Shaping a helical minibinder against an acylphosphatase

The target is an acylphosphatase from Verrucomicrobiota: MNRKELRIIYIGSVQGVGFRWTVKRLSCGYEVVGTIRNLPDGTVELVVQGKQSELEEFAQAIRDSGLGPHIRDEQISWSPIPQSSEEGWHEKCYKTFEIV

The starting design is a minibinder of 64 residues: SLTDEEREAIKQLRRKAILPFTRSRQAVMERFAGSSDGIGDELERFFDREFEPLIRFFDALEAQ

Structure prediction before any mutation:
């Protein structure tokens, strides 16, 4: 099983509209872990880990959730989850999905 | 116990239940946010309260 990390920066009218709470609830339907947070520049950052097909379906569910009209653009990056001798010191390994 | 096909079907039903739930709650927030009569707050509490039983139901089914 090949786990990936997906990072999306959501740009648009995305803060103050229940974005983080909706995404947290949607995550309960997917085998994903990670975080969602407001950034100081007015964007929302999603960082999520799981099987690539789960991450793609989760991202599509966010667009279909009623948040879609608020999203003007997405800056998407994929990365492998690095192997580390001490988890958490280089890359964050998530055990849950949290609003931060 | 569930077959693999039944497990997959239940996962898809879970997703089909969650998505409209979040759309409805989003609509309540957009329509009634800041309402002085408290209707928006009451509707949000309803959706927040009913989400957990929905998830527990699917968790229990998928644990079969």
């Amino acid at each position: 099983m090949n786990r990936k990390e997906l990072r999306i920066i959501y740009i648009g009218s995305v803060q103050g509209v229940g974005f983080r709470w909706t995404v947290k609830r949607l995550s309960c339907g997917y085998e994903v872990v990670g975080t969602i947070r407001n950034l100081p520049d007015g964007t929302v950052e999603l960082v999520v880990q799981g099987k690539q097909s789960e991450l793609e379906e989760f991202a599509q569910a966010i667009r279909d959730s009623g948040l879609g009209p608020h999203i003007r653009d997405e800056q998407i990056s994929w990365s492998p989850i690095p192997q580390s001798s001490e988890e958490g010191w280089h890359e964050k390994c998530y055990k849950t999905f949290e609003i931060v | 116990s569930l077959t693999d096909e039944e497990r997959e079907a239940i996962k898809q039903l879970r997703r089909k239940a969650i998505l409209p739930f979040t759309r409805s709650r989003q609509a309540v927030m957009e329509r009634f946010a800041g309402s002085s009569d408290g209707i928006g707050d009451e509707l949000e509490r309803f959706f927040d309260r009913e989400f957990e039983p929905l998830i527990r139901f699917f968790d229990a089914l998928e644990a079969q």

The site centres on a target helix running through Thr22, Arg25, Leu26 and Cys28, flanked by loops, with the acidic Glu54, Glu57 and Asp64 nearby. The binder lays its first helix across this surface, and its second helix adds contacts around the target's Arg25 and Cys28. All the structures and binding effects here are computed, and none has been measured.

We begin with binder Thr22 to Val, in the first helix, which is predicted to bind better. Threonine rests against the target's Thr22 and Leu26, and valine keeps both and also reaches the target's Trp21. The two side chains are nearly the same size, so the benefit plausibly comes from replacing a hydroxyl with a methyl in largely nonpolar surroundings. Nearby, binder Arg25 leaves the like-charged target Arg25 for Trp21, while binder Asp48 loses its salt bridge. This variant becomes the working design, the one we edit and compare against.

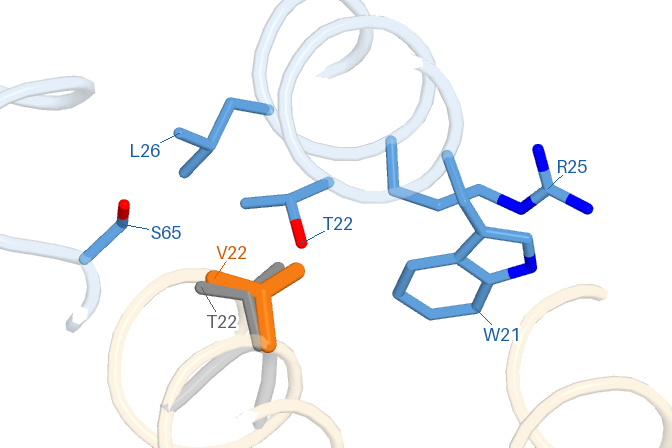
Binder Thr22 to Val near target Trp21, Thr22, Arg25 and Leu26, with the old side chain gray, the new one orange and target residues blue. The close-ups each come from a single predicted structure, whose polar contacts are dashed; the text counts only contacts that most of the models share.

Next come Gln26 to Leu in the first helix and Glu44 to His in the second, and the pair comes out ahead in the prediction. Leucine gives up glutamine's hydrogen bond to the backbone of target Val17 but settles against target Gly18, Gly66 and Leu67. Histidine meets target Trp21, where glutamate had no lasting contact. Binder Met29 and Phe47 also gather on that ring, and the Asp48 salt bridge returns. Better nonpolar coverage is a likely reason, though we cannot divide the credit. Both substitutions are carried forward.

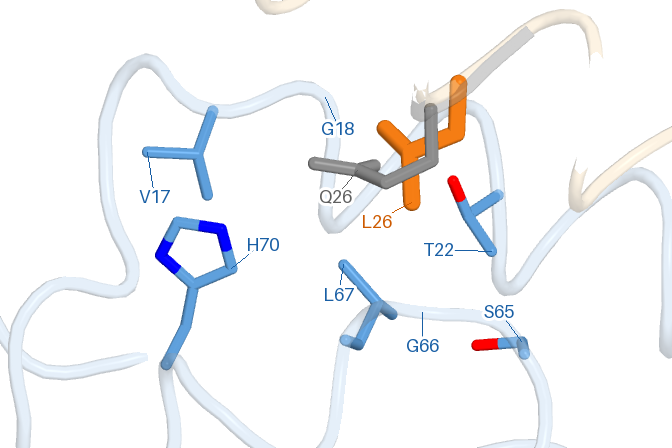
Binder Gln26 to Leu among target Val17, Gly18, Thr22, Gly66 and Leu67.

Changing binder His44 to Trp is predicted to be harmless, with no real gain. The larger ring touches target Gly18 as well as Trp21, but binder Met29 loses its hold on Trp21, so one contact may simply offset another. We keep histidine.

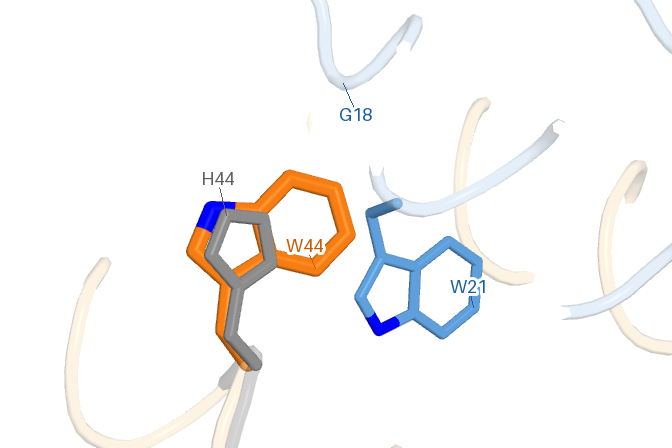
Binder His44 to Trp beside target Gly18 and Trp21.

Val22 to Leu together with Met29 to Phe, both in the binder's first helix, is predicted to bind far worse. Leucine extends valine's contacts to target Arg25, while phenylalanine loses methionine's contact with target Trp21, and binder Arg25 leaves that ring too. Crowding at position 22 could be responsible, as could the thinner cover on Trp21.

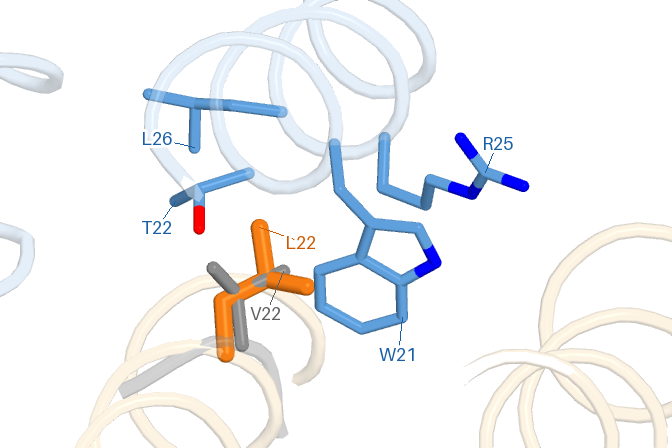
Binder Val22 to Leu with target Trp21, Thr22, Arg25 and Leu26.

The combination of Ile18 to Val and Arg23 to Lys is predicted to diminish binding. The shorter valine still touches target Leu26 but no longer reaches Cys28. Lysine stays against target Ser65, yet lacks arginine's hydrogen bond to the backbone of Asp64. Each substitution looks conservative, and each removes a specific contact.

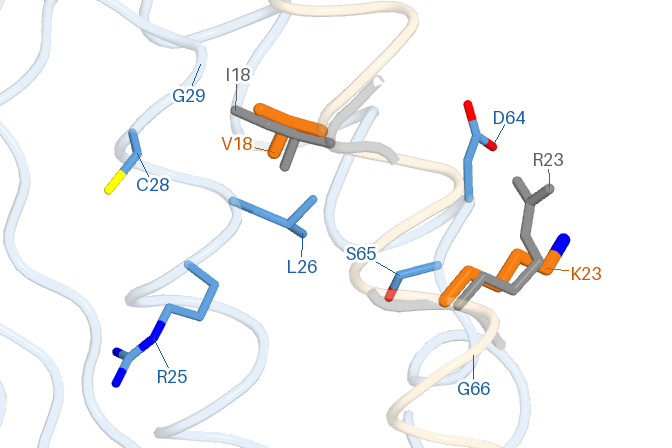
Binder Ile18 to Val and Arg23 to Lys, with target Leu26, Cys28, Asp64 and Ser65.

With Arg14 to Val and Arg15 to Ile, the binder falls far behind in the prediction. In the working design these first-helix arginines hydrogen-bond to the backbone of target Cys28 and Gly29 respectively, and Arg15 forms salt bridges with target Glu54 and Glu57. Nonpolar side chains can do neither job. The variant has no reliable modelled placement, so we cannot describe its new contacts.

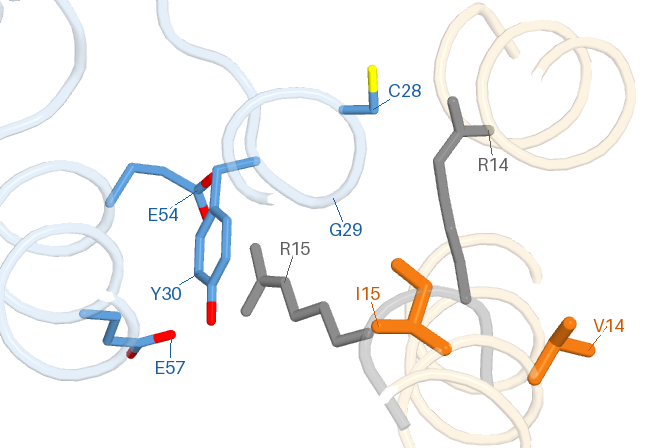
Binder Arg14 to Val and Arg15 to Ile, laid onto the earlier pose, near target Cys28, Gly29, Tyr30, Glu54 and Glu57.

Now take binder Arg25 to Tyr and Asp48 to Ser, one on each helix, which are predicted to be advantageous. Tyrosine lies against target Trp21, as arginine did. Serine keeps aspartate's hydrogen bond to Trp21 but gives up the salt bridge with target Arg25. Binder Leu26 gains target Thr22, while binder Met29 leaves Trp21 and Glu30 loses a hydrogen bond to target His70. An uncharged aromatic ring may suit a tryptophan with an arginine close by, although this variant does not separate the two effects. Both substitutions enter the working design.

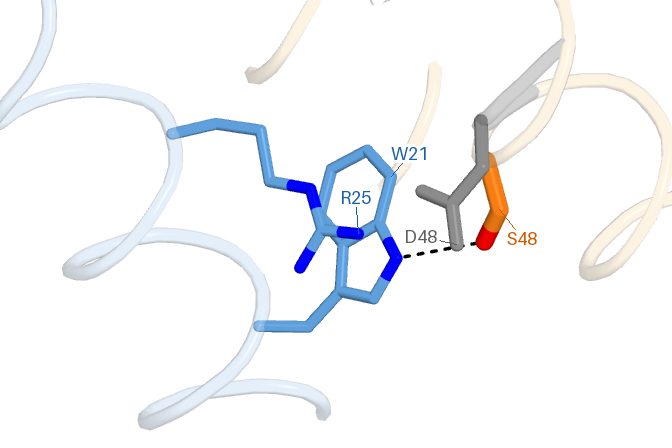
Binder Asp48 to Ser beside target Trp21 and Arg25.

Binder Val22 to Ile, on its own, is predicted to be highly damaging. Valine now touches target Thr22 and Leu26. Isoleucine adds Trp21 and Arg25, but binder Leu26 loses target Gly18. With the earlier leucine variant, this suggests a tight space where even one extra carbon disturbs the neighbours. Touching more residues need not mean fitting better.

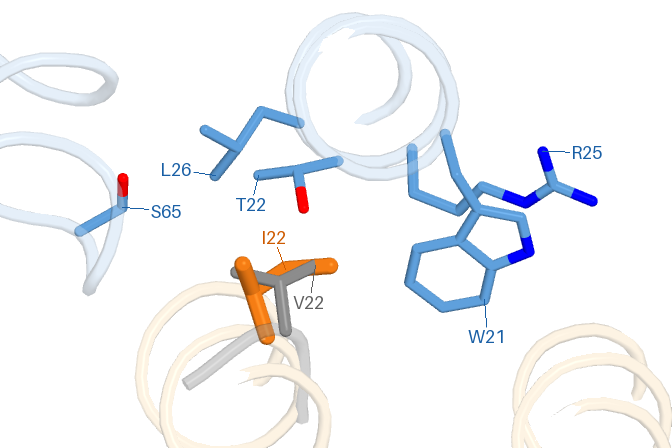
Binder Val22 to Ile among target Trp21, Thr22, Arg25, Leu26 and Ser65.

For Tyr25 to Lys with Ala63 to Ser, the prediction is much worse binding. Lysine still lies against target Trp21, and binder position 63, at the end of the second helix, makes no stable contact either way. Binder Leu26 loses target Thr22, while the Met29 and Glu30 contacts return. The contacts alone do not explain so large a drop. One possibility is that a flexible, positive chain is a poor substitute for a flat ring near target Arg25.

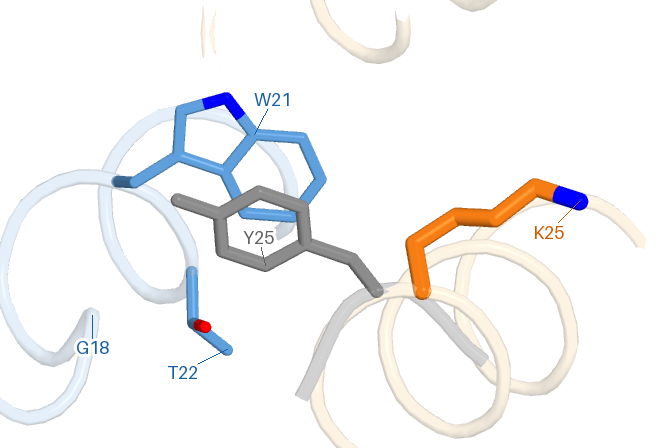
Binder Tyr25 to Lys with target Gly18, Trp21 and Thr22.

The single substitution Arg15 to Lys is predicted to be harmful. Lysine preserves the salt bridges with target Glu54 and Glu57 and the contacts with Gly29 and Tyr30. The hydrogen bond to the Gly29 backbone disappears, however, as does the salt bridge from binder Lys11 to Glu54. Charge alone seems insufficient here, and arginine's branched tip probably matters because it can serve several partners at once.

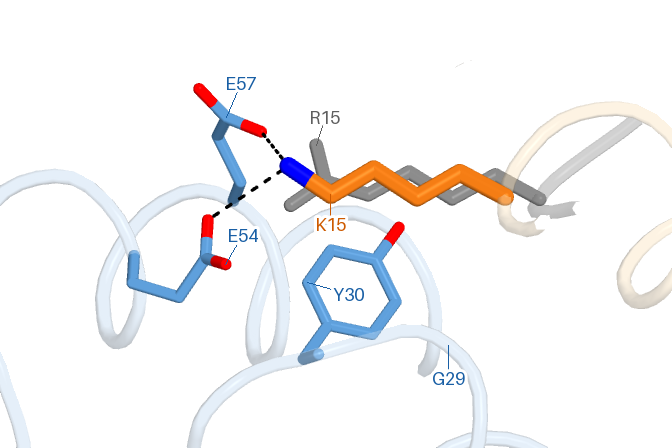
Binder Arg15 to Lys facing target Gly29, Tyr30, Glu54 and Glu57.

In the second helix, Phe51 to Leu with Asp59 to Glu comes out far behind in the prediction. Phenylalanine sits against target Arg25, Cys28 and Tyr94, whereas aspartate only grazes target Glu91. Neither replacement holds a contact, and the binder adopts a different pose. Losing the aromatic ring is the likelier cause, given how much it touched.

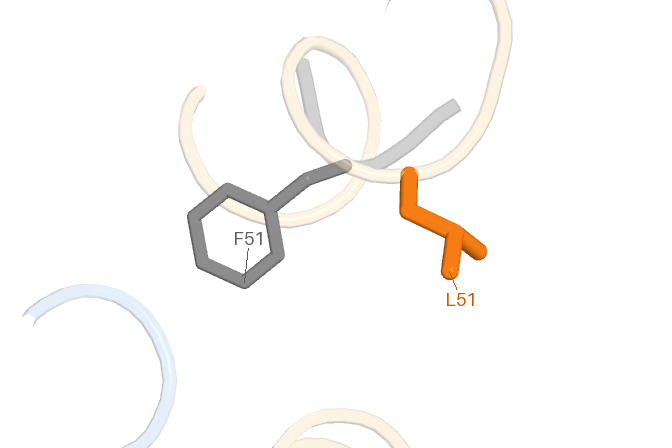
Binder Phe51 to Leu, with the old binder laid onto the new pose and no target residue close enough to draw.

Asp37 to Gly, in the binder's loop, and Glu42 to Ala, in its second helix, are predicted to be tolerated, leaving binding about the same. Neither position engages the target before or after, which fits the result. The working design stays as it is.

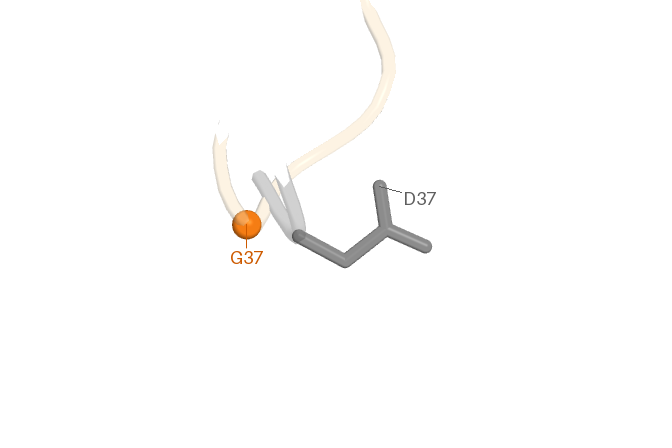
Binder Asp37 to Gly, with no target residue near enough to show.

Pairing Phe21 to Trp with Ala63 to Tyr is predicted to diminish binding sharply. Binder Phe21, in the first helix, rests on target Trp21, and the bulkier replacement loses that contact, while position 63 stays off the target. Binder Phe47 also leaves Trp21, binder Leu26 leaves target Gly18, and Lys11 loses its salt bridge to target Glu31. The larger ring may upset the surrounding fit.

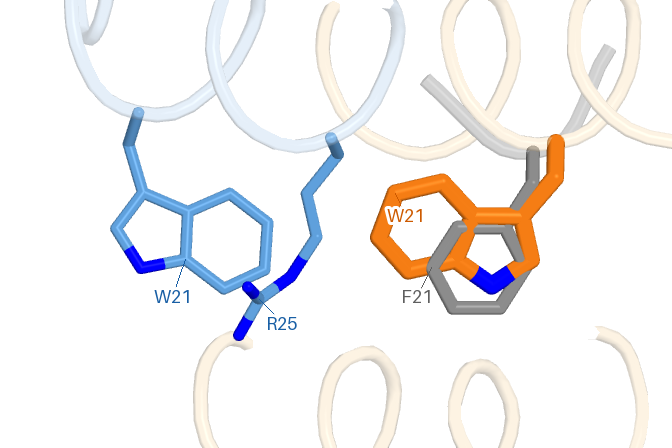
Binder Phe21 to Trp near target Trp21 and Arg25.

Arg15 to Trp plus Leu26 to Ser is predicted to bind far worse. The binder gives up both the arginine that pairs with the target's glutamates and the leucine that covers target Gly18, Thr22, Gly66 and Leu67. The variant cannot be placed with confidence, and either loss could contribute.

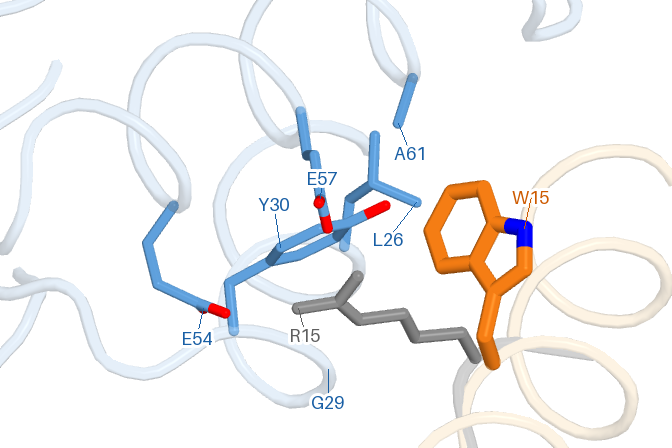
Binder Arg15 to Trp with target Gly29, Tyr30, Glu54 and Glu57.

We return to Arg23 to Lys, now with Ala63 to Leu, and the variant is predicted to be very harmful. Lysine loses target Asp64 and Ser65 and only brushes target Leu26, while position 63 again stays clear. The pose shifts, with binder Leu19 moving onto target Gly29 and Tyr30 and binder Ile18 leaving target Leu26. Both variants with Lys23 lose the backbone hydrogen bond, suggesting that it helps position the helix, though neither tests lysine alone.

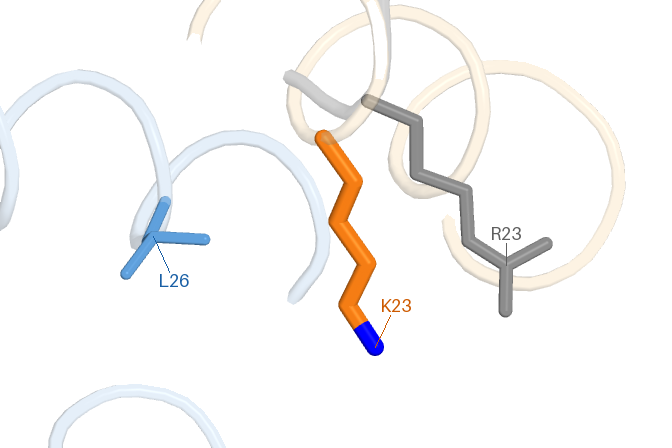
Binder Arg23 to Lys near target Leu26, with the old binder laid onto the new pose.

Arg15 to Phe with Ser48 to Gly lands far behind in the prediction. Phenylalanine touches target Tyr30 and Ala61 but forms neither the salt bridges nor the backbone hydrogen bond. Glycine loses serine's hydrogen bond to target Trp21 and may also loosen the binder's second helix.

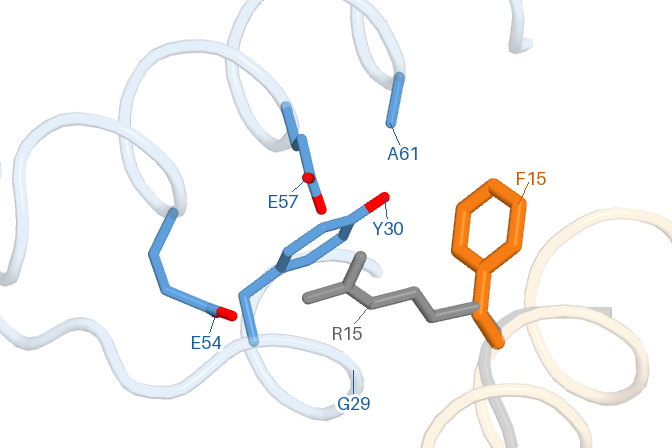
Binder Arg15 to Phe among target Gly29, Tyr30, Glu54, Glu57 and Ala61.

The best design overall carries Thr22 to Val, Arg25 to Tyr, Gln26 to Leu, Glu44 to His and Asp48 to Ser. It is predicted to bind far better than the start, with a confidently modelled interface.

Its sequence is: SLTDEEREAIKQLRRKAILPFVRSYLAVMERFAGSSDGIGDELHRFFSREFEPLIRFFDALEAQ

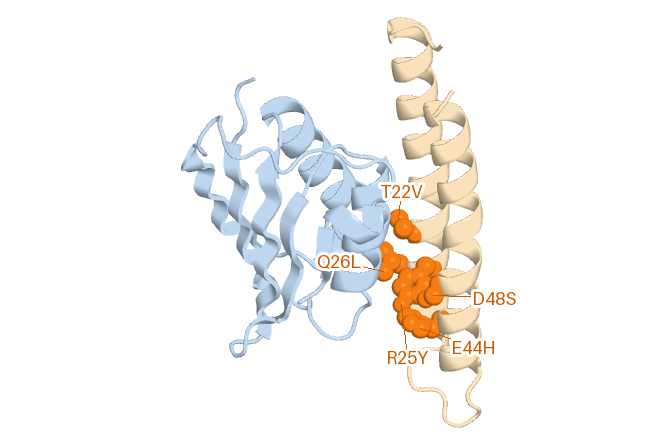
The final complex, with the target pale blue, the binder pale orange and side chains that differ from the start as orange spheres.

So what does this target want? The predictions favor polar anchors along the binder's first helix: Arg15 for the target's Glu54, Glu57 and Gly29 backbone, and probably Arg14 and Arg23 for the backbone at Cys28 and Asp64. They favor a closely fitted nonpolar face, with valine at binder position 22, Ile18 and Phe51 against target Cys28, and binder Leu26 against the target's glycine-bearing loops. Around target Trp21 they favor a cluster of binder rings, Phe21, Tyr25, His44 and Phe47, with Ser48 supplying a hydrogen bond.

The predictions argue against enlarging position 22 or replacing Arg15, even with lysine. On the weaker evidence of paired substitutions, they also discourage lysine at 23 or 25, tryptophan at 21, and smaller side chains at 18 or 51.